Engineer: The target is bacterial S-adenosylmethionine decarboxylase: MELLLDCQGCDLAVARDRKALTAYVRELVAAIDVRPFGEPRIEHFATHDPDKAGYSLVQFIETSSIVAHFVDRSGDAYIDIFSCKPFDDRVAIEVTQRSFRPRAIKALFVERDATAKSFEVATTPSVP

The starting nanobody, numbered sequentially along its chain, is: EVQLVESGGGLVQAGGSLRLSCVASGINGSLGLAAWYRQPPGNERDWVATIGSSGISYADSVKGRFTVSRDNAKNTLYLQMNSLEPEDTATYYCWDYDRRIWGQGTLVTVSS

Analyst: All structures and binding outcomes here are computed predictions, not measurements.

Engineer: What happens with G32R and S57A together in the binder?

Analyst: Predicted affinity is much higher, and this variant becomes the baseline. Position 32, in CDR1, has no stable target contact as glycine or arginine. In CDR2, S57 grazes the target's A30, and A57 grazes both A30 and R26. Elsewhere, binder W47 gains packing against target A23, while binder Y97 gains a hydrogen bond to target E27 and contact with V95. Binder Y37 stops packing against that glutamate, and S53 and S54 give up some hydrogen bonding to target D33. The interface may be settling differently, but neither substitution can take the credit alone.

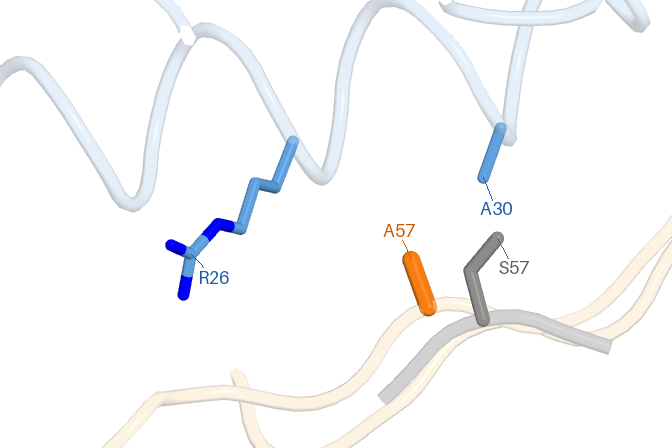
S57A near target R26 and A30, with the old side chain gray, the new one orange and target residues blue. Only one of the repeated predictions is pictured each time, with dashes for its possible hydrogen bonds; some don't hold up in repeat predictions, and the text doesn't count them.

Engineer: On that baseline, what about A57Y with Y97G?

Analyst: The pair is predicted to be very harmful. Y97, in CDR3, hydrogen bonds to target E27 and lies against A31, V91 and V95, and glycine has no side chain to cover that nonpolar patch. Tyrosine also adds bulk at 57, where alanine only skims the target. The variant has no reliable pose, so either explanation is an inference.

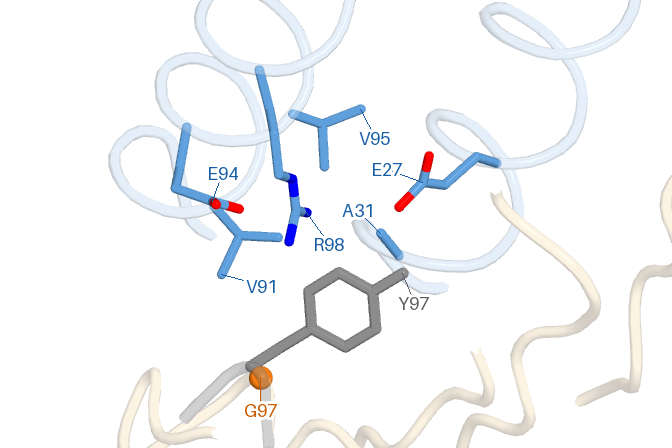
Y97G overlaid on the baseline pose, with target E27, A31, V91 and V95.

Engineer: How does Y58R in CDR2 fare?

Analyst: It underperforms the baseline in silico. Tyrosine and arginine both make only glancing contact with target R26. Binder E44 gains packing against target R101, and binder D98 is no longer close to the like-charged target D88. Those changes sound favorable, so the contacts don't explain the decline.

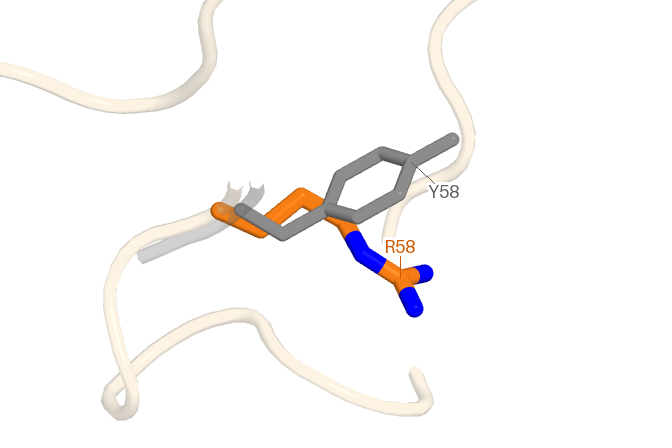
Y58R in the binder, with no target residue close enough to draw.

Engineer: And L33Y combined with S54N?

Analyst: Predicted affinity is much lower. The binder's L33, in CDR1, rests against target A31, whereas tyrosine rests against target D33. In CDR2, asparagine at 54 keeps the hydrogen bonds that serine makes to D33. Trading a nonpolar contact for a ring beside a carboxylate may be the cost, though the two substitutions aren't separated.

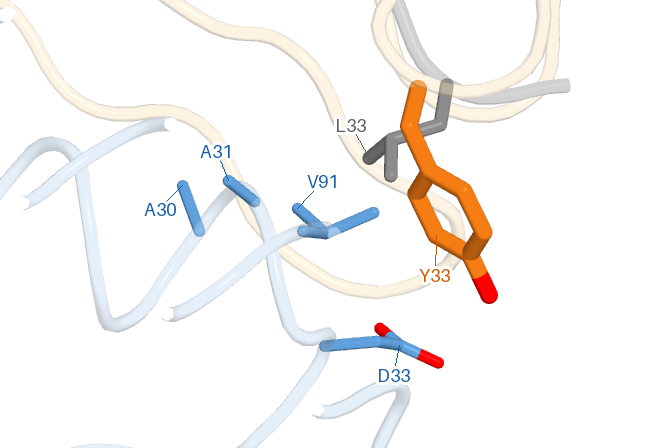
L33Y with target A30, A31, D33 and V91.

Engineer: What does Y58P do?

Analyst: It is predicted to be very harmful, and no dependable binding pose emerges. Since the tyrosine only brushes target R26, little direct contact is at stake. Proline restricts the backbone and removes its amide hydrogen, so it may distort CDR2. With arginine also unfavorable here, the tyrosine could be supporting the binder's own structure.

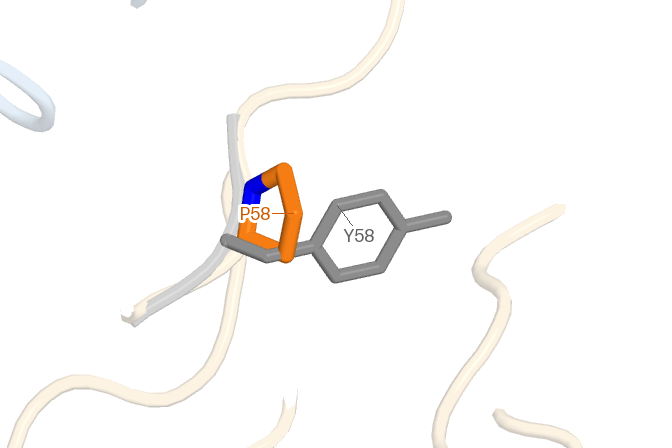
Y58P overlaid on the baseline pose, with no target residue near enough to show.

Engineer: What about S54D by itself?

Analyst: That variant underperforms badly in silico. S54 hydrogen bonds to target D33 through both backbone and side chain. The variant can't be placed with confidence, but aspartate would replace a hydroxyl donor with a negative charge beside another carboxylate, making repulsion a likely cause.

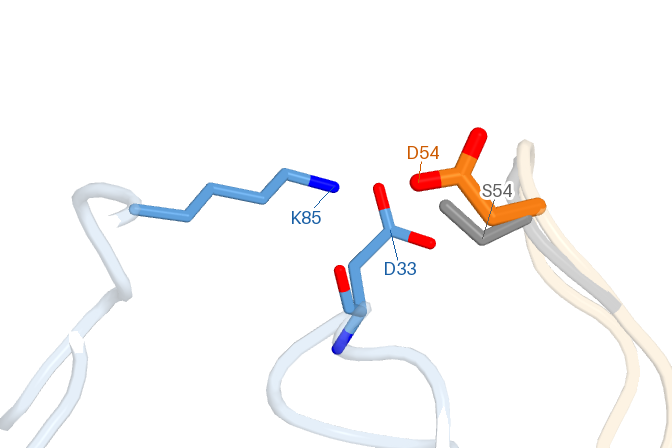
S54D on the baseline pose, beside target D33 and K85.

Engineer: Suppose S54R comes with D98F.

Analyst: Predicted affinity is far lower, with no trustworthy pose. In the baseline, CDR3's D98 sits near target D88, so removing its charge looks reasonable, as does offering arginine to target D33. However, arginine may not fit where serine makes close hydrogen bonds, and phenylalanine may disturb CDR3. Either could be responsible.

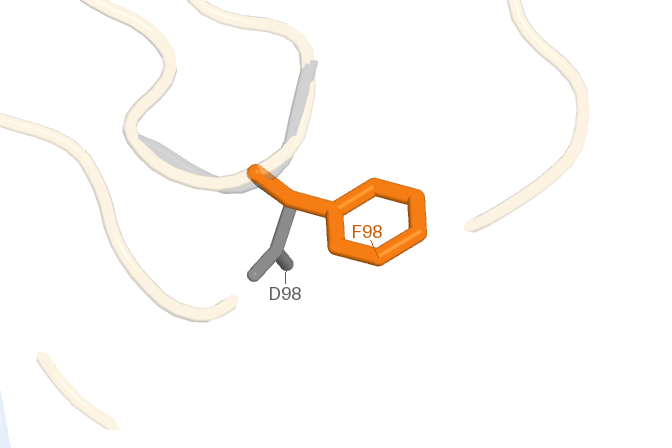
D98F on the baseline pose, with no target residue within drawing range.

Engineer: And S54R paired with Y97E?

Analyst: This combination is predicted to be very harmful, and its binding geometry is uncertain. It removes both the serine that bonds to target D33 and the ring covering target A31, V91 and V95. Glutamate at 97 would also bring negative charge to a nonpolar patch flanked by target E27 and E94, a plausible mismatch.

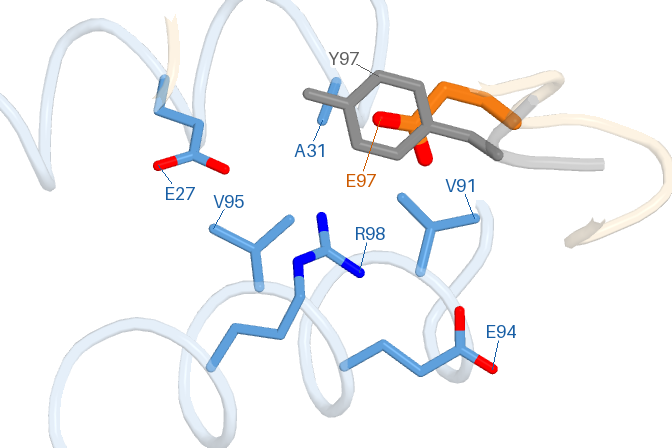
Y97E with target E27, A31, V91, E94, V95 and R98.

Engineer: How does A57I compare with the baseline?

Analyst: It underperforms by a wide margin in silico. Alanine lightly touches target R26 and A30, while the isoleucine variant has no convincing pose. I infer that this position has little room for a larger, branched side chain. A light contact need not mean there is a cavity to fill.

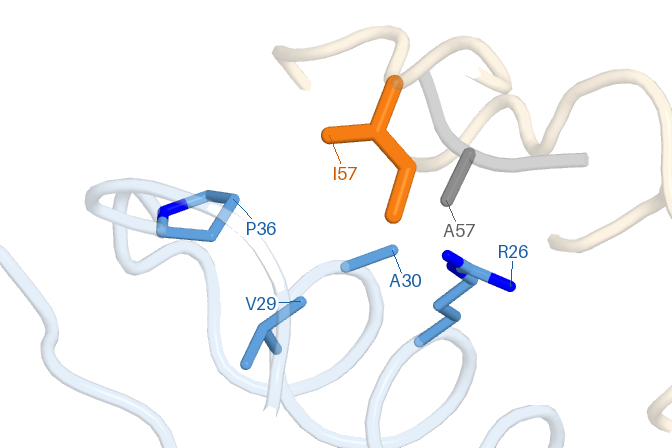
A57I with target R26, V29, A30 and P36.

Engineer: What comes of S53R with Y97S?

Analyst: Predicted affinity is much lower, and the new contacts can't be assigned. S53, in CDR2, bonds to target D33 through its backbone, which arginine could in principle preserve if the loop holds its shape. Serine at 97 keeps a hydroxyl but probably lacks the reach for target E27 and the surface to cover V91 and V95. The blame can't be divided.

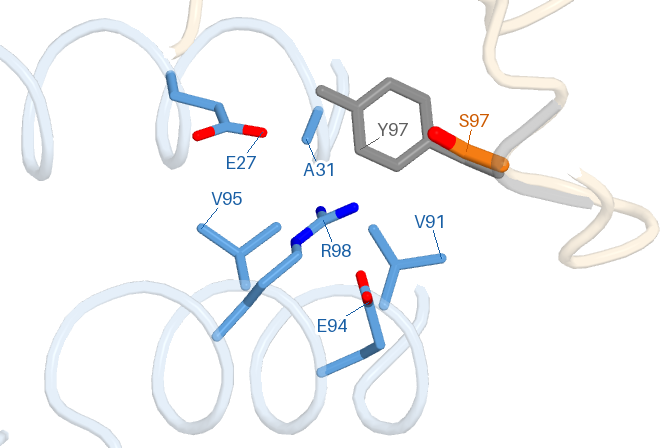
Y97S overlaid on the baseline pose, with target E27, A31, V91 and V95.

Engineer: What about L33P together with G52R?

Analyst: Together they are predicted to be very harmful, leaving no reliable pose. Binder L33 contacts target A31, and G52, in CDR2, just reaches target D33. Proline could reshape CDR1, while arginine in place of glycine could crowd the turn that carries the binder's S53 and S54.

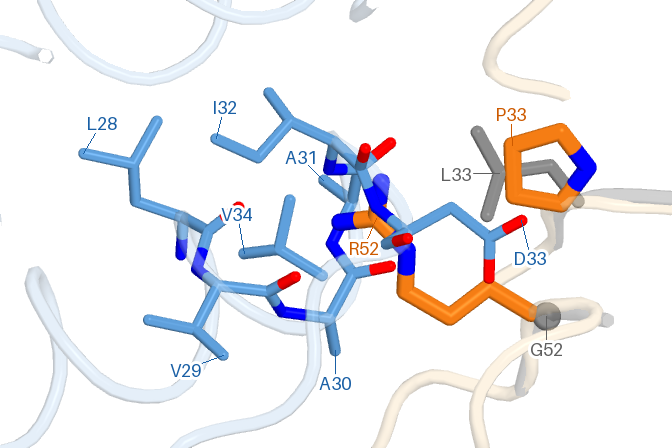
G52R and L33P on the baseline pose, along target residues L28 to V34.

Engineer: And S54Y with Y97P?

Analyst: In silico, the variant underperforms severely and has no well-defined placement. A large ring replaces the small serine at target D33, and proline replaces the tyrosine that bonds to target E27 and covers the nearby valines. Both patches could suffer, and proline may also bend CDR3.

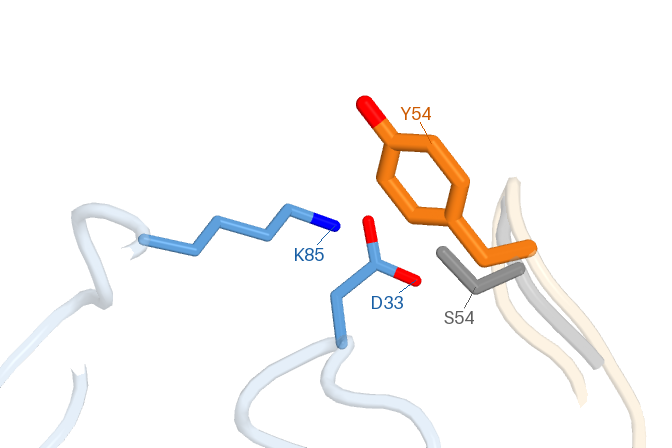
S54Y on the baseline pose, beside target D33 and K85.

Engineer: What is the effect of W95R in CDR3?

Analyst: It is predicted to be helpful, and joins G32R and S57A in the baseline. Tryptophan lies against target E94 and R98, whereas arginine forms a salt bridge with E94. Charge pairing probably suits this polar stretch of helix better than a bulky ring does.

Other contacts shift too, and may contribute. Binder R32 now forms a salt bridge with target D33, binder L33 moves from target A31 to D33, and binder Y37 regains packing against target E27. Binder W47 loses its contact with target A23, and binder Y97 its hydrogen bond to E27.

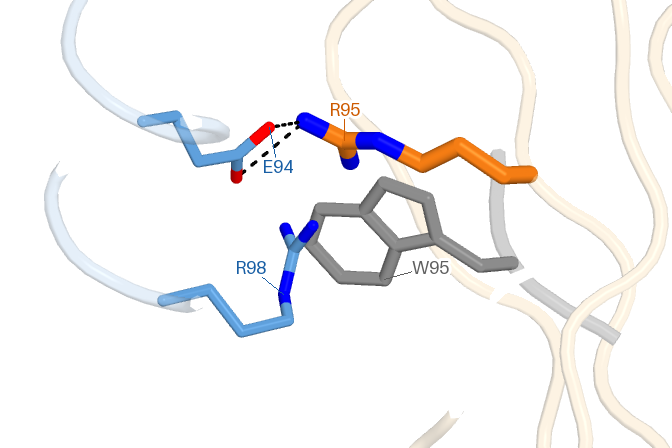
W95R with target E94 and R98.

Engineer: From there, what does D98Y do?

Analyst: Predicted affinity is much lower. Neither residue at 98 makes a lasting target contact in this setting. Binder S53 gains a hydrogen bond to target D33, but binder R32 loses its salt bridge to the same residue. That suggests an indirect effect, perhaps an aromatic ring altering how the loops sit.

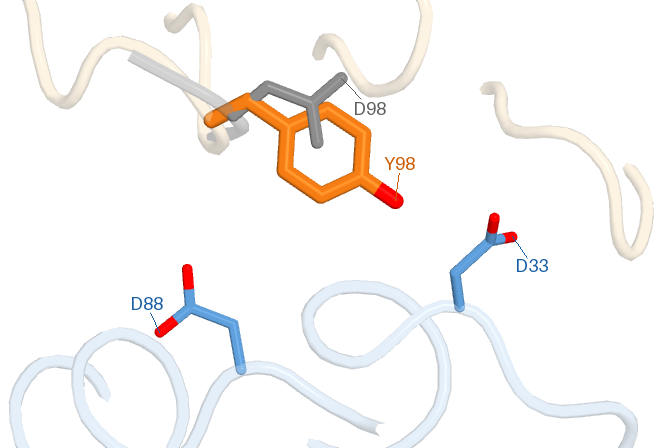
D98Y with target D33 and D88.

Engineer: How about S54T and Y97I?

Analyst: The pair is predicted to be very harmful, with no credible pose. In this baseline, S54 hydrogen bonds to the side chain and backbone of target D33 and fits against D33, V34 and R35, so even threonine's extra methyl might crowd it. Isoleucine is nonpolar but may not reproduce the flat ring's fit on target A31 and V91. Neither effect is isolated.

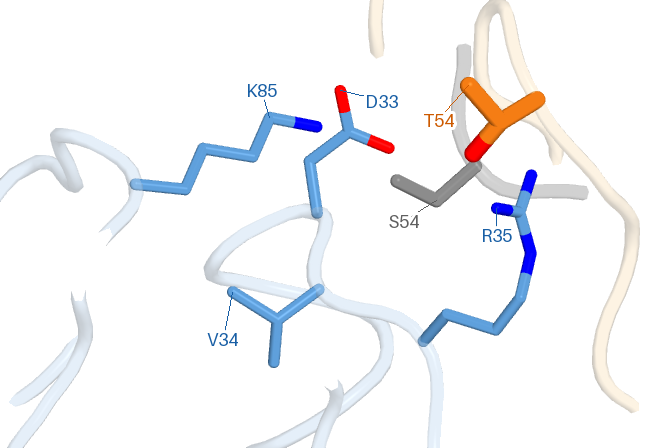
S54T overlaid on the baseline pose, with target D33, V34, R35 and K85.

Engineer: And Y97K alone?

Analyst: It underperforms heavily in silico, showing that a change at 97 is enough by itself. The variant's contacts are unresolved, but lysine would put a flexible, charged chain where the ring meets target A31 and V91. Losing that aromatic packing is an explanation consistent with every replacement here.

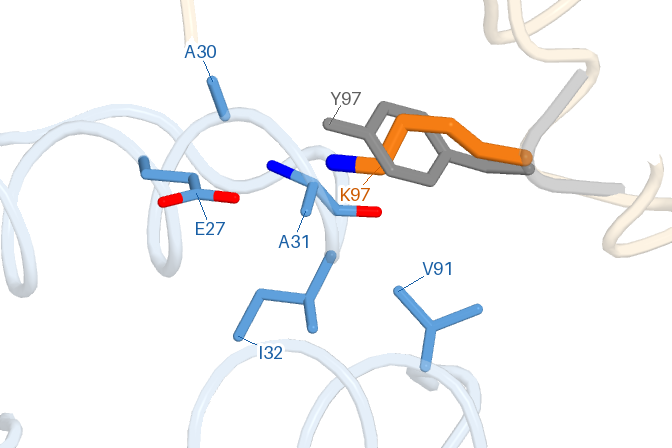
Y97K on the baseline pose, with target E27, A30, A31, I32 and V91.

Engineer: What happens with G52R and S54R together?

Analyst: Predicted affinity is far lower, and the binder can't be positioned reliably. G52 skims target D33, while S54 nestles against the target loop from D33 to R35. Two arginines complement the aspartate's charge on paper, but their bulk and mutual repulsion may disrupt the close hydrogen bonding.

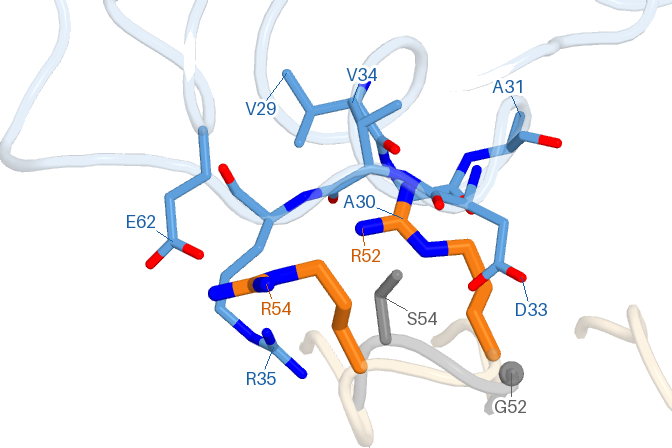
S54R and G52R on the baseline pose, with target residues including D33, V34, R35 and E62.

Engineer: What about T50S in CDR2?

Analyst: It is predicted to be harmless but brings no clear gain, so the baseline keeps threonine. T50 sits against target A30, and serine, lacking the methyl group, only grazes it. That bit of packing seems to contribute little.

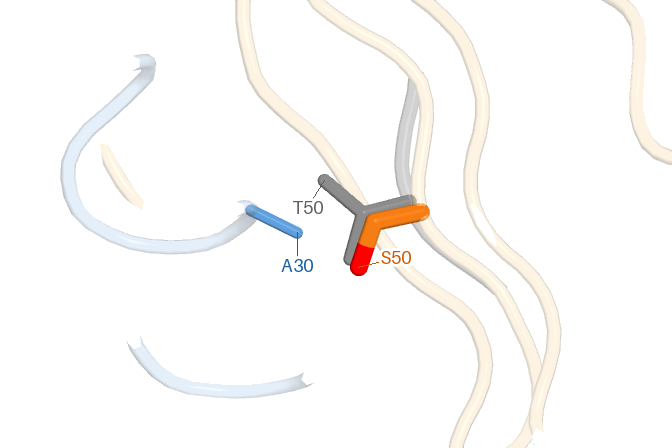
T50S beside target A30.

Engineer: And R32Y with A57P?

Analyst: This variant greatly underperforms in silico, with no dependable pose. Tyrosine can't replace R32's salt bridge to target D33. A57 has only slight contact with target A30, but proline there could strain the binder's backbone. Either change might account for the drop.

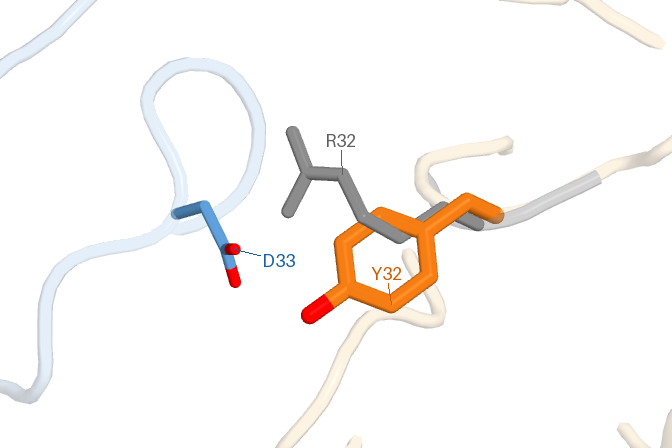
R32Y overlaid on the baseline pose, beside target D33.

Engineer: Which design comes out best overall?

Analyst: The one carrying G32R, S57A and W95R. Its predicted affinity is much higher than the starting design's, and its interface is modelled with confidence. Its sequence is: EVQLVESGGGLVQAGGSLRLSCVASGINGSLRLAAWYRQPPGNERDWVATIGSSGIAYADSVKGRFTVSRDNAKNTLYLQMNSLEPEDTATYYCRDYDRRIWGQGTLVTVSS

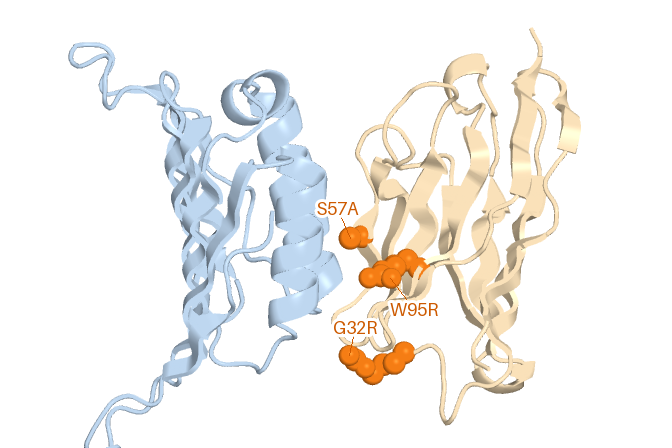
The whole final complex, with the target pale blue, the binder pale orange and side chains that differ from the start as orange spheres.

Engineer: What does this target want from a binder?

Analyst: The predictions favor a close polar fit around target D33. The binder supplies it with a small hydrogen-bonding serine at 54, the backbone of S53, a salt bridge from R32 and packing from L33. In CDR3, they favor tyrosine at 97 over target A31 and V91, and arginine at 95 opposite target E94. Binder R100 adds a salt bridge to target D88, despite lying near target R90.

The framework also takes part, though no variant tests it. Binder Y37 hydrogen bonds to target E27, binder W47 lies against target R26 and E27, and binder D60 pairs with R26. The binder's E44 and W102 rest against target R101 and R98, respectively.

The predictions also favor keeping binder position 57 small and retaining Y58 and D98 despite their scant target contact, while 50 accepts threonine or serine. The clearest things to avoid are negative charge at 54, branched bulk at 57, proline at 58, tyrosine at 98 and loss of the ring at 97. Large side chains at 52 to 54 and prolines elsewhere in the binding loops also look unfavorable, although that evidence comes only from paired substitutions.